Q: The target is the TY-Chap central domain-containing protein from Fimbriimonas ginsengisoli.

Target sequence: MMTKGEIYTTYLLDEGYRPKTDEDGDIVFKYEGMTYILFVAEKDPEYFRLAKFLDAEGCDQTAAMVTCNDVNRQYKAAKATWKNDTIVVSVELFFGEISQFIPVFPRLLDIVDQVSREISDKLGN

Starting antibody Fv, numbered sequentially along each chain: VH: QVQLVQSGAEVRKPGASVKVSCKASGDDFSKSYISWVRQAPGQGLEWMGSIMQGRRDLAYAQKFQGRVTITADESTSTAYMELSSLRSEDTAIYYCARSEYKKFGYDSWGKGTLVTVSS VL: DIQMTQSPSTLSASIGDRVTITCRASEGIFIILAWYQQKPGKAPKLLIYKASTLQSGAPSRFSGSGSGTDFTLTISSLQPDDFATYYCQQDILWSVTFGGGTKLEIK

Modelled complex:
Amino acid sequence: MMTKGEIYTTYLLDEGYRPKTDEDGDIVFKYEGMTYILFVAEKDPEYFRLAKFLDAEGCDQTAAMVTCNDVNRQYKAAKATWKNDTIVVSVELFFGEISQFIPVFPRLLDIVDQVSREISDKLGN
Amino acid sequence: QVQLVQSGAEVRKPGASVKVSCKASGDDFSKSYISWVRQAPGQGLEWMGSIMQGRRDLAYAQKFQGRVTITADESTSTAYMELSSLRSEDTAIYYCARSEYKKFGYDSWGKGTLVTVSS
Amino acid sequence: DIQMTQSPSTLSASIGDRVTITCRASEGIFIILAWYQQKPGKAPKLLIYKASTLQSGAPSRFSGSGSGTDFTLTISSLQPDDFATYYCQQDILWSVTFGGGTKLEIK
């Protein structure tokens, strides 16, 4: 029986990513020059979370929060939140079996990428 | 099979720069990582950096950060490596090597370009 | 940076011997490991990728094993063409390091 982390790592290796497990047990990989985190959360077997962290240092707090709210209203499955000069863009879903992420992973990654680009554009980056 | 043709040998003085080219022929350049690996006389292999235009991925070894610039021109299927602020210890054979992004290994290598740095 | 430690640095062996070369990573690299053969004056040649997958055209007497941090390249019956230097390579997060090499010499 494969662990959740093993399921994620096997998929990423098969698709040609070069993943690394960080000190918290989460999986880090690069896509199109940008760093993504696939949170493992072994104790929550149905939960899937893929995220990208944006540097929002120097951004106006009100503008950042409004921008996050705007994208949260526009995109399926995506969540953008601002805290302490960082915007976290994530896709957070529950699957009946975690391996069910596989057929939709390219779309989920694209959603995180698209949301991240829109936030950067709106905040003048 | 991907074939990699590198530019010819170079001689430079300390402090100068050198730019080596690597022309790929064969399959889809956009699905290839082109890596630069050097080997000083009698020494092992040392990775310098890699580029994949199709995924806009670019990585440099920390040792060379700030001195190396790697670029690619997809229209000519050519990658370039430029090393600046040359020192005598940069004397080496500079290889380009190719990997398909799912494979994890360099399955094609250029013949190498000797770069000699001397006063 | 992930350090790759190869051992031994030099190995003497006879034709027909079973030869084993090891490579240890300073951190877990899953199976993101390749093995290369290099002869003097020539570019390296890929033998094994993904730790254990034999490259097309590589002799079947070569095999690789391991995952995580400890990896092994094995030559089941050494041939004259196998006297060369061997390198391992990891590629985590597209940040590559090579082992220091193992020179395989005729006894």

A: Nothing here is measured: the structures are predicted, and every binding outcome is inferred from them.

Q: What does light-chain L93→E do in CDR-L3?

A: It is predicted to be deleterious. The leucine rests against target K20, V28 and F29 and forms a backbone hydrogen bond with R18. Glutamate loses that bond and only grazes P19 and K20, suggesting that this patch prefers a nonpolar side chain.

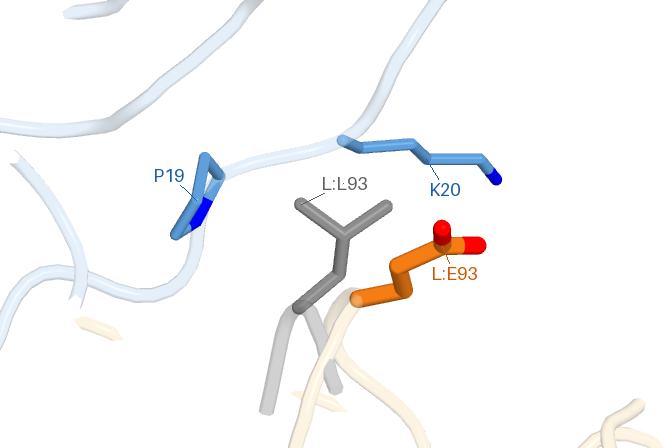
Light-chain L93→E near target P19 and K20, with the old binder laid onto the new pose; in close-ups the old side chain is gray, the new one orange and target residues blue. Only one of the repeated predictions is pictured each time, with dashes for its possible hydrogen bonds; the description keeps to bonds found in a majority of the models.

Q: And heavy-chain K102→A, in CDR-H3?

A: Predicted affinity falls. Lysine lies against target E15 and G16, whereas alanine touches D14 instead. A long, positive side chain probably suits this acidic helix end better.

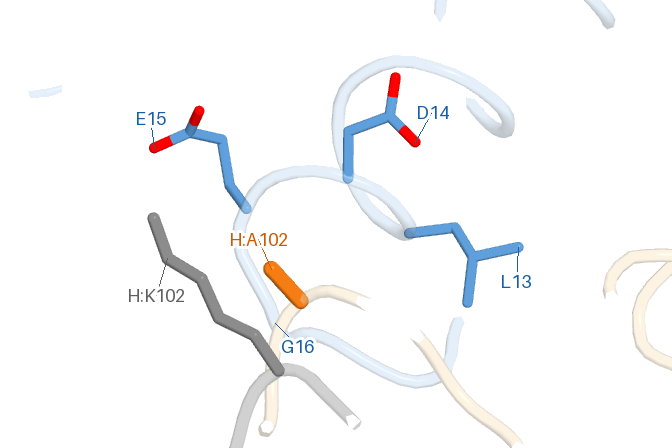
Heavy-chain K102→A with target L13, D14, E15 and G16.

Q: How about heavy-chain E100→D + light-chain D91→G?

A: The pair is computed to be strongly unfavorable, and no reliable pose emerges. Light-chain D91 has a salt bridge to target R18, which heavy-chain E100 only brushes. Removing that bridge is a plausible cause, but the two mutations cannot be separated.

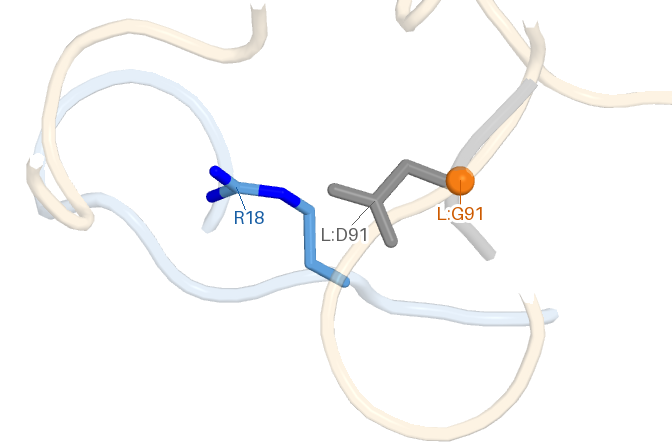
Light-chain D91→G beside target R18, laid onto the earlier design's pose.

Q: What happens with heavy-chain Y101→H + light-chain D91→L?

A: The modelled interaction gets much weaker, leaving the antibody's placement uncertain. Heavy-chain Y101 normally contacts target G16 and makes a backbone hydrogen bond with R18. Leucine cannot replace the light-chain aspartate's charge, though the histidine may also contribute.

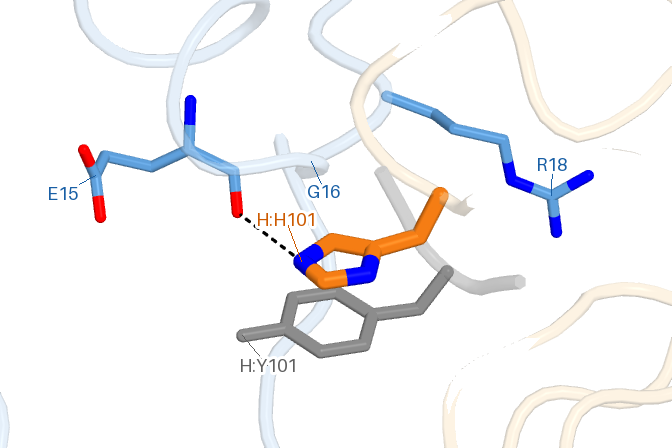
Heavy-chain Y101→H with target E15, G16 and R18.

Q: What about heavy-chain S99→D + light-chain I92→L?

A: Predicted affinity drops sharply. In the starting design, the serine just reaches target R18 and the isoleucine leans on K20. The mutant has no trustworthy pose, and these contacts do not explain so large a loss.

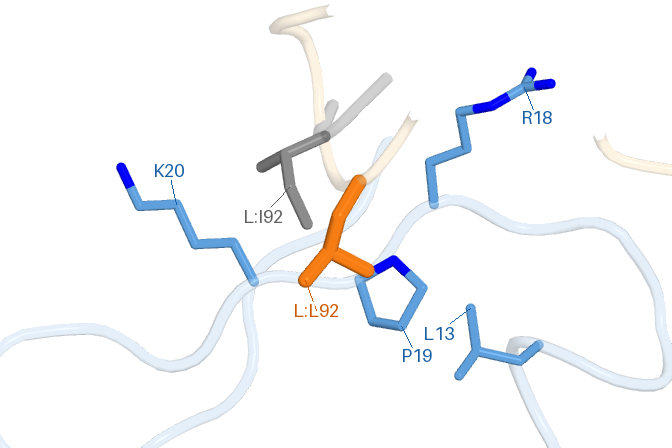
Light-chain I92→L with target L13, R18, P19 and K20.

Q: How does heavy-chain F104→P fare in CDR-H3?

A: It is predicted to be beneficial and becomes the current lead. Phenylalanine sits against target L13, G16 and R18, while proline only skims L13 and R18. However, heavy-chain K102 gains a salt bridge to target E15, and light-chain I31 and I32 reach target L13 and P19, respectively. The compact, rigid proline may help neighboring residues settle.

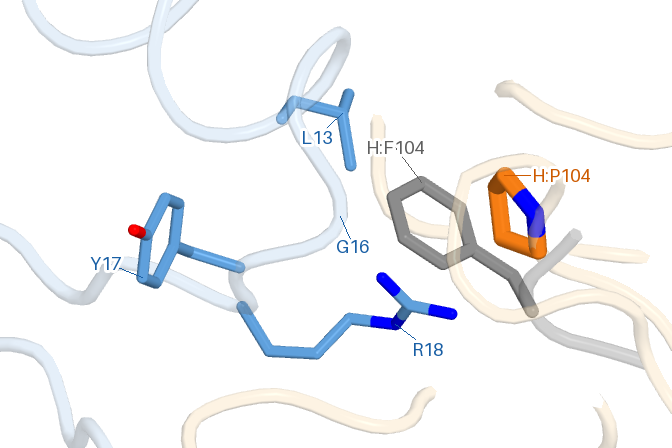
Heavy-chain F104→P with target L13, G16, Y17 and R18.

Q: On that lead, what does light-chain D91→E + W94→F give?

A: The modelled interaction gets stronger, and both mutations join the current lead. Glutamate preserves the salt bridge to target R18. Phenylalanine keeps the tryptophan's contact with R18 and adds Y17. The longer acid or the smaller ring could be responsible.

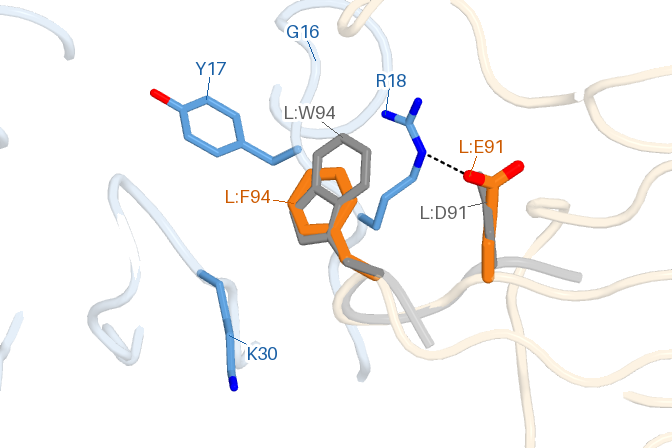
Light-chain D91→E + W94→F with target G16, Y17, R18 and K30.

Q: And heavy-chain R55→A + light-chain I32→W?

A: Together they are predicted to be strongly deleterious, with no dependable pose. In the current lead, the CDR-H2 arginine contacts target Y31, and the CDR-L1 isoleucine nestles against L13, R18 and P19. Alanine may be too short, or tryptophan too bulky.

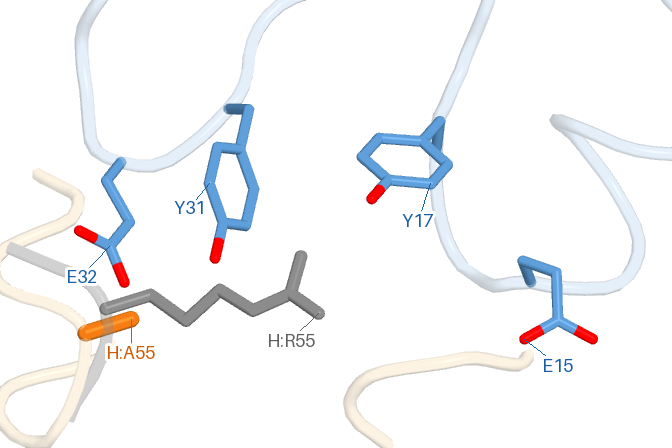
Heavy-chain R55→A with target E15, Y17, Y31 and E32, laid onto the earlier design's pose.

Q: What comes of heavy-chain P104→I + light-chain I32→S?

A: This is computed to be unfavorable. The new heavy-chain isoleucine adds target L13 to proline's contact with R18. The serine, though, gives up R18 and P19 and scarcely reaches L13. Lost nonpolar packing or lost loop rigidity could account for the result.

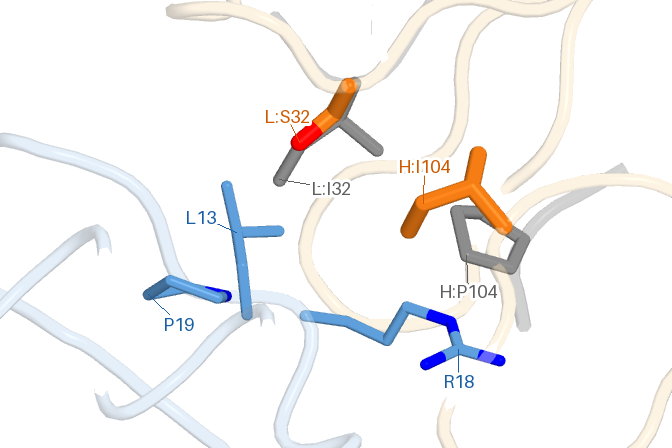
Heavy-chain P104→I + light-chain I32→S with target L13, R18 and P19.

Q: How about heavy-chain P104→G + light-chain L93→F?

A: Predicted affinity falls. Phenylalanine retains the leucine's contacts and adds target K30, but glycine hardly meets R18, and light-chain I32 loses target P19. A more flexible CDR-H3 might be the cost, although neither mutation appears alone.

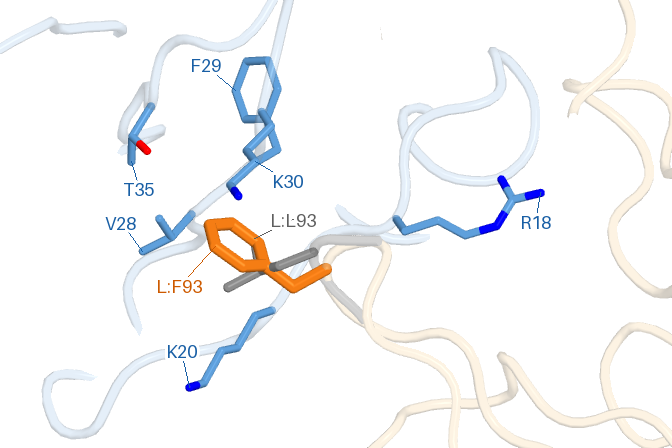
Light-chain L93→F with target R18, K20, V28, F29, K30 and T35.

Q: What does heavy-chain D57→V do in CDR-H2?

A: It is predicted to be neutral, so the current lead stays. Aspartate hydrogen-bonds to the backbone of target G33, while valine makes no lasting contact. That bond seems dispensable here, perhaps offset by heavy-chain R56 settling against target E32.

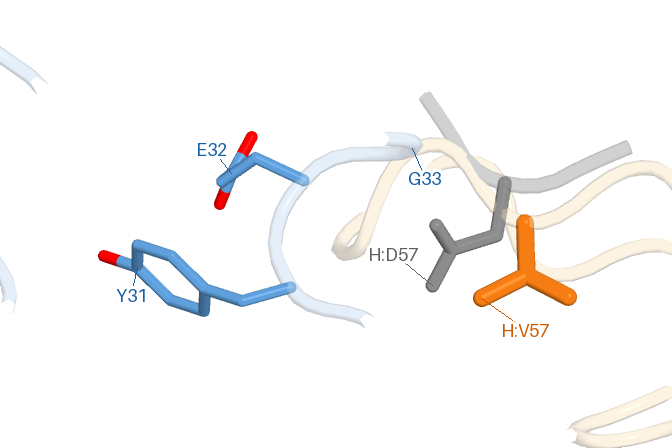
Heavy-chain D57→V with target Y31, E32 and G33.

Q: And heavy-chain R56→Y + light-chain I31→W?

A: The modelled interaction weakens greatly. Arginine forms a salt bridge with target E32, despite the like charge of R117 nearby, whereas tyrosine only grazes E32 and G33. Tryptophan keeps the contact with target L13, but light-chain K50 loses both that residue and its salt bridge to D14. Lost charge pairing and crowding are both plausible causes.

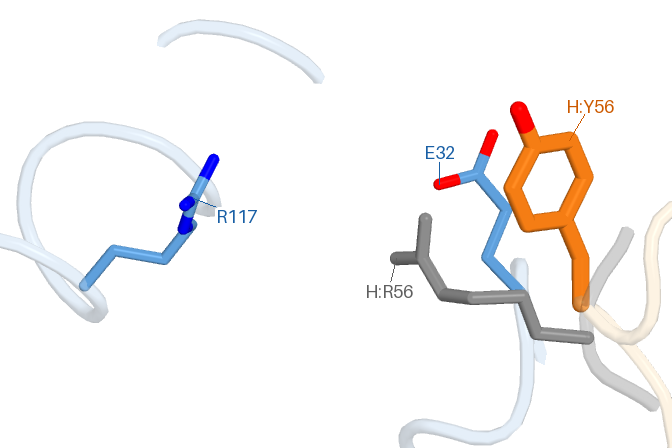
Heavy-chain R56→Y with target E32 and R117.

Q: What is the effect of heavy-chain Y101→D?

A: It is computed to be strongly unfavorable. Aspartate reaches target Y31 and hydrogen-bonds to the backbone of E32, but the backbone bond to R18 disappears, as does heavy-chain P104's contact with R18. The loop may be trading away a more valuable hold.

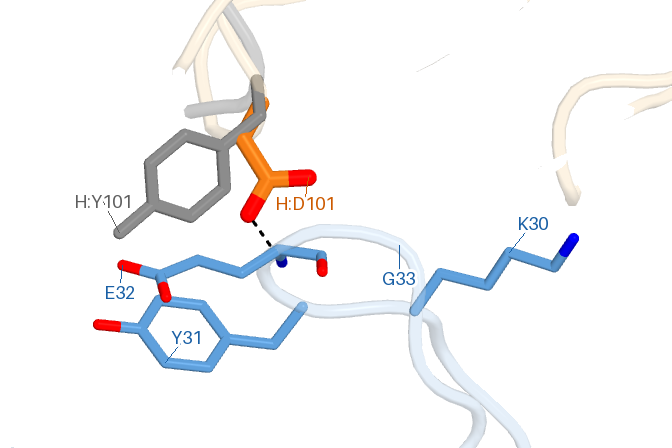
Heavy-chain Y101→D with target K30, Y31, E32 and G33, the old binder laid onto the new pose.

Q: What about light-chain E27→Q + I92→D?

A: Predicted affinity is essentially unchanged, and the pair is not kept. Glutamine exchanges a salt bridge with target K20 for a hydrogen bond to the T21 backbone, while aspartate touches K20 as isoleucine does. Elsewhere, heavy-chain Y33 gains contacts with target G16 and R18, and heavy-chain K102 loses its bridge to target E15. These shifts may cancel out.

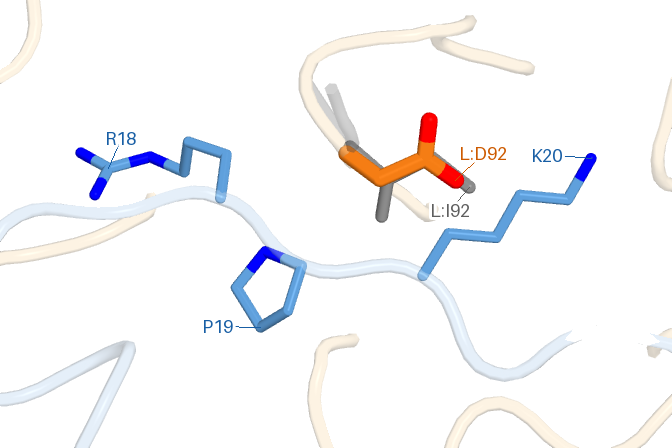
Light-chain I92→D with target R18, P19 and K20.

Q: How does heavy-chain M52→Y + Y101→D fare?

A: Predicted affinity rises, making this mutant the current lead. Methionine has no stable target contact, but tyrosine lies against E32 and G33. The aspartate now engages target Y31 and E32 while keeping the backbone bond to R18, and heavy-chain D57 gains a salt bridge with target K30. Since Y101→D alone is predicted to be strongly deleterious, the new tyrosine apparently rescues it, perhaps by steadying the pose. How M52→Y would fare alone is unknown.

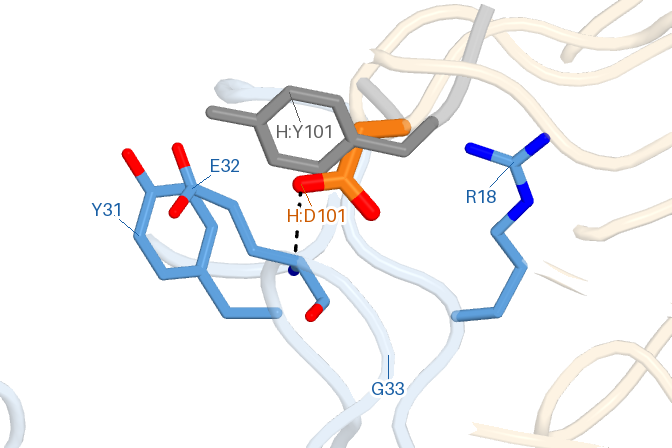
Heavy-chain Y101→D with target R18, Y31, E32 and G33, the old binder laid onto the new pose.

Q: Which design is best overall?

A: The one carrying heavy-chain M52→Y + Y101→D + F104→P and light-chain D91→E + W94→F. Its predicted binding is far stronger than the starting design's, and its interface is modelled with confidence.

Its sequence: VH: QVQLVQSGAEVRKPGASVKVSCKASGDDFSKSYISWVRQAPGQGLEWMGSIYQGRRDLAYAQKFQGRVTITADESTSTAYMELSSLRSEDTAIYYCARSEDKKPGYDSWGKGTLVTVSS VL: DIQMTQSPSTLSASIGDRVTITCRASEGIFIILAWYQQKPGKAPKLLIYKASTLQSGAPSRFSGSGSGTDFTLTISSLQPDDFATYYCQQEILFSVTFGGGTKLEIK

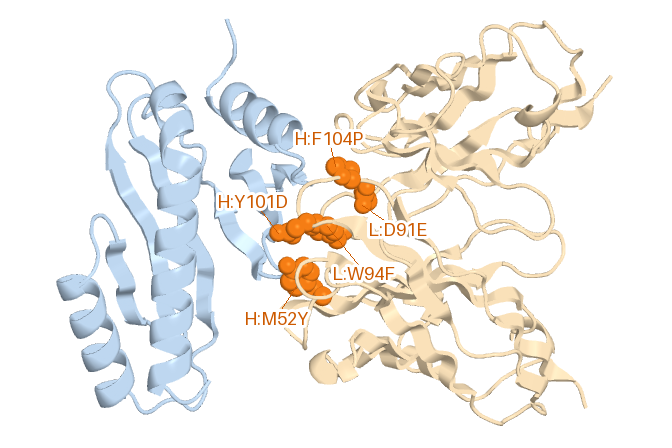
The whole final complex, with the target pale blue, the binder pale orange and side chains that differ from the start as orange spheres.

Q: What does this target want from a binder?

A: The predictions favor surrounding target R18 with an acid at light-chain 91, an aromatic ring at light-chain 94, proline at heavy-chain 104, and backbone hydrogen bonds from CDR-H3 and light-chain 93. They favor nonpolar side chains at light-chain 30 to 32 against target L13, and leucine at light-chain 93 against target V28 and F29. Heavy-chain K102 and R56 supply positive partners for target E15 and E32, while heavy-chain Y52 and D101 work together around target Y31 to G33. Heavy-chain 57 and light-chain 27 appear more tolerant.

The predictions argue against glutamate at light-chain 93, alanine at heavy-chain 102, and heavy-chain D101 without Y52. Removing the charge at light-chain 91 or heavy-chain 56, or putting tryptophan at light-chain 31 or 32, also looks risky, though that evidence comes only from paired mutations.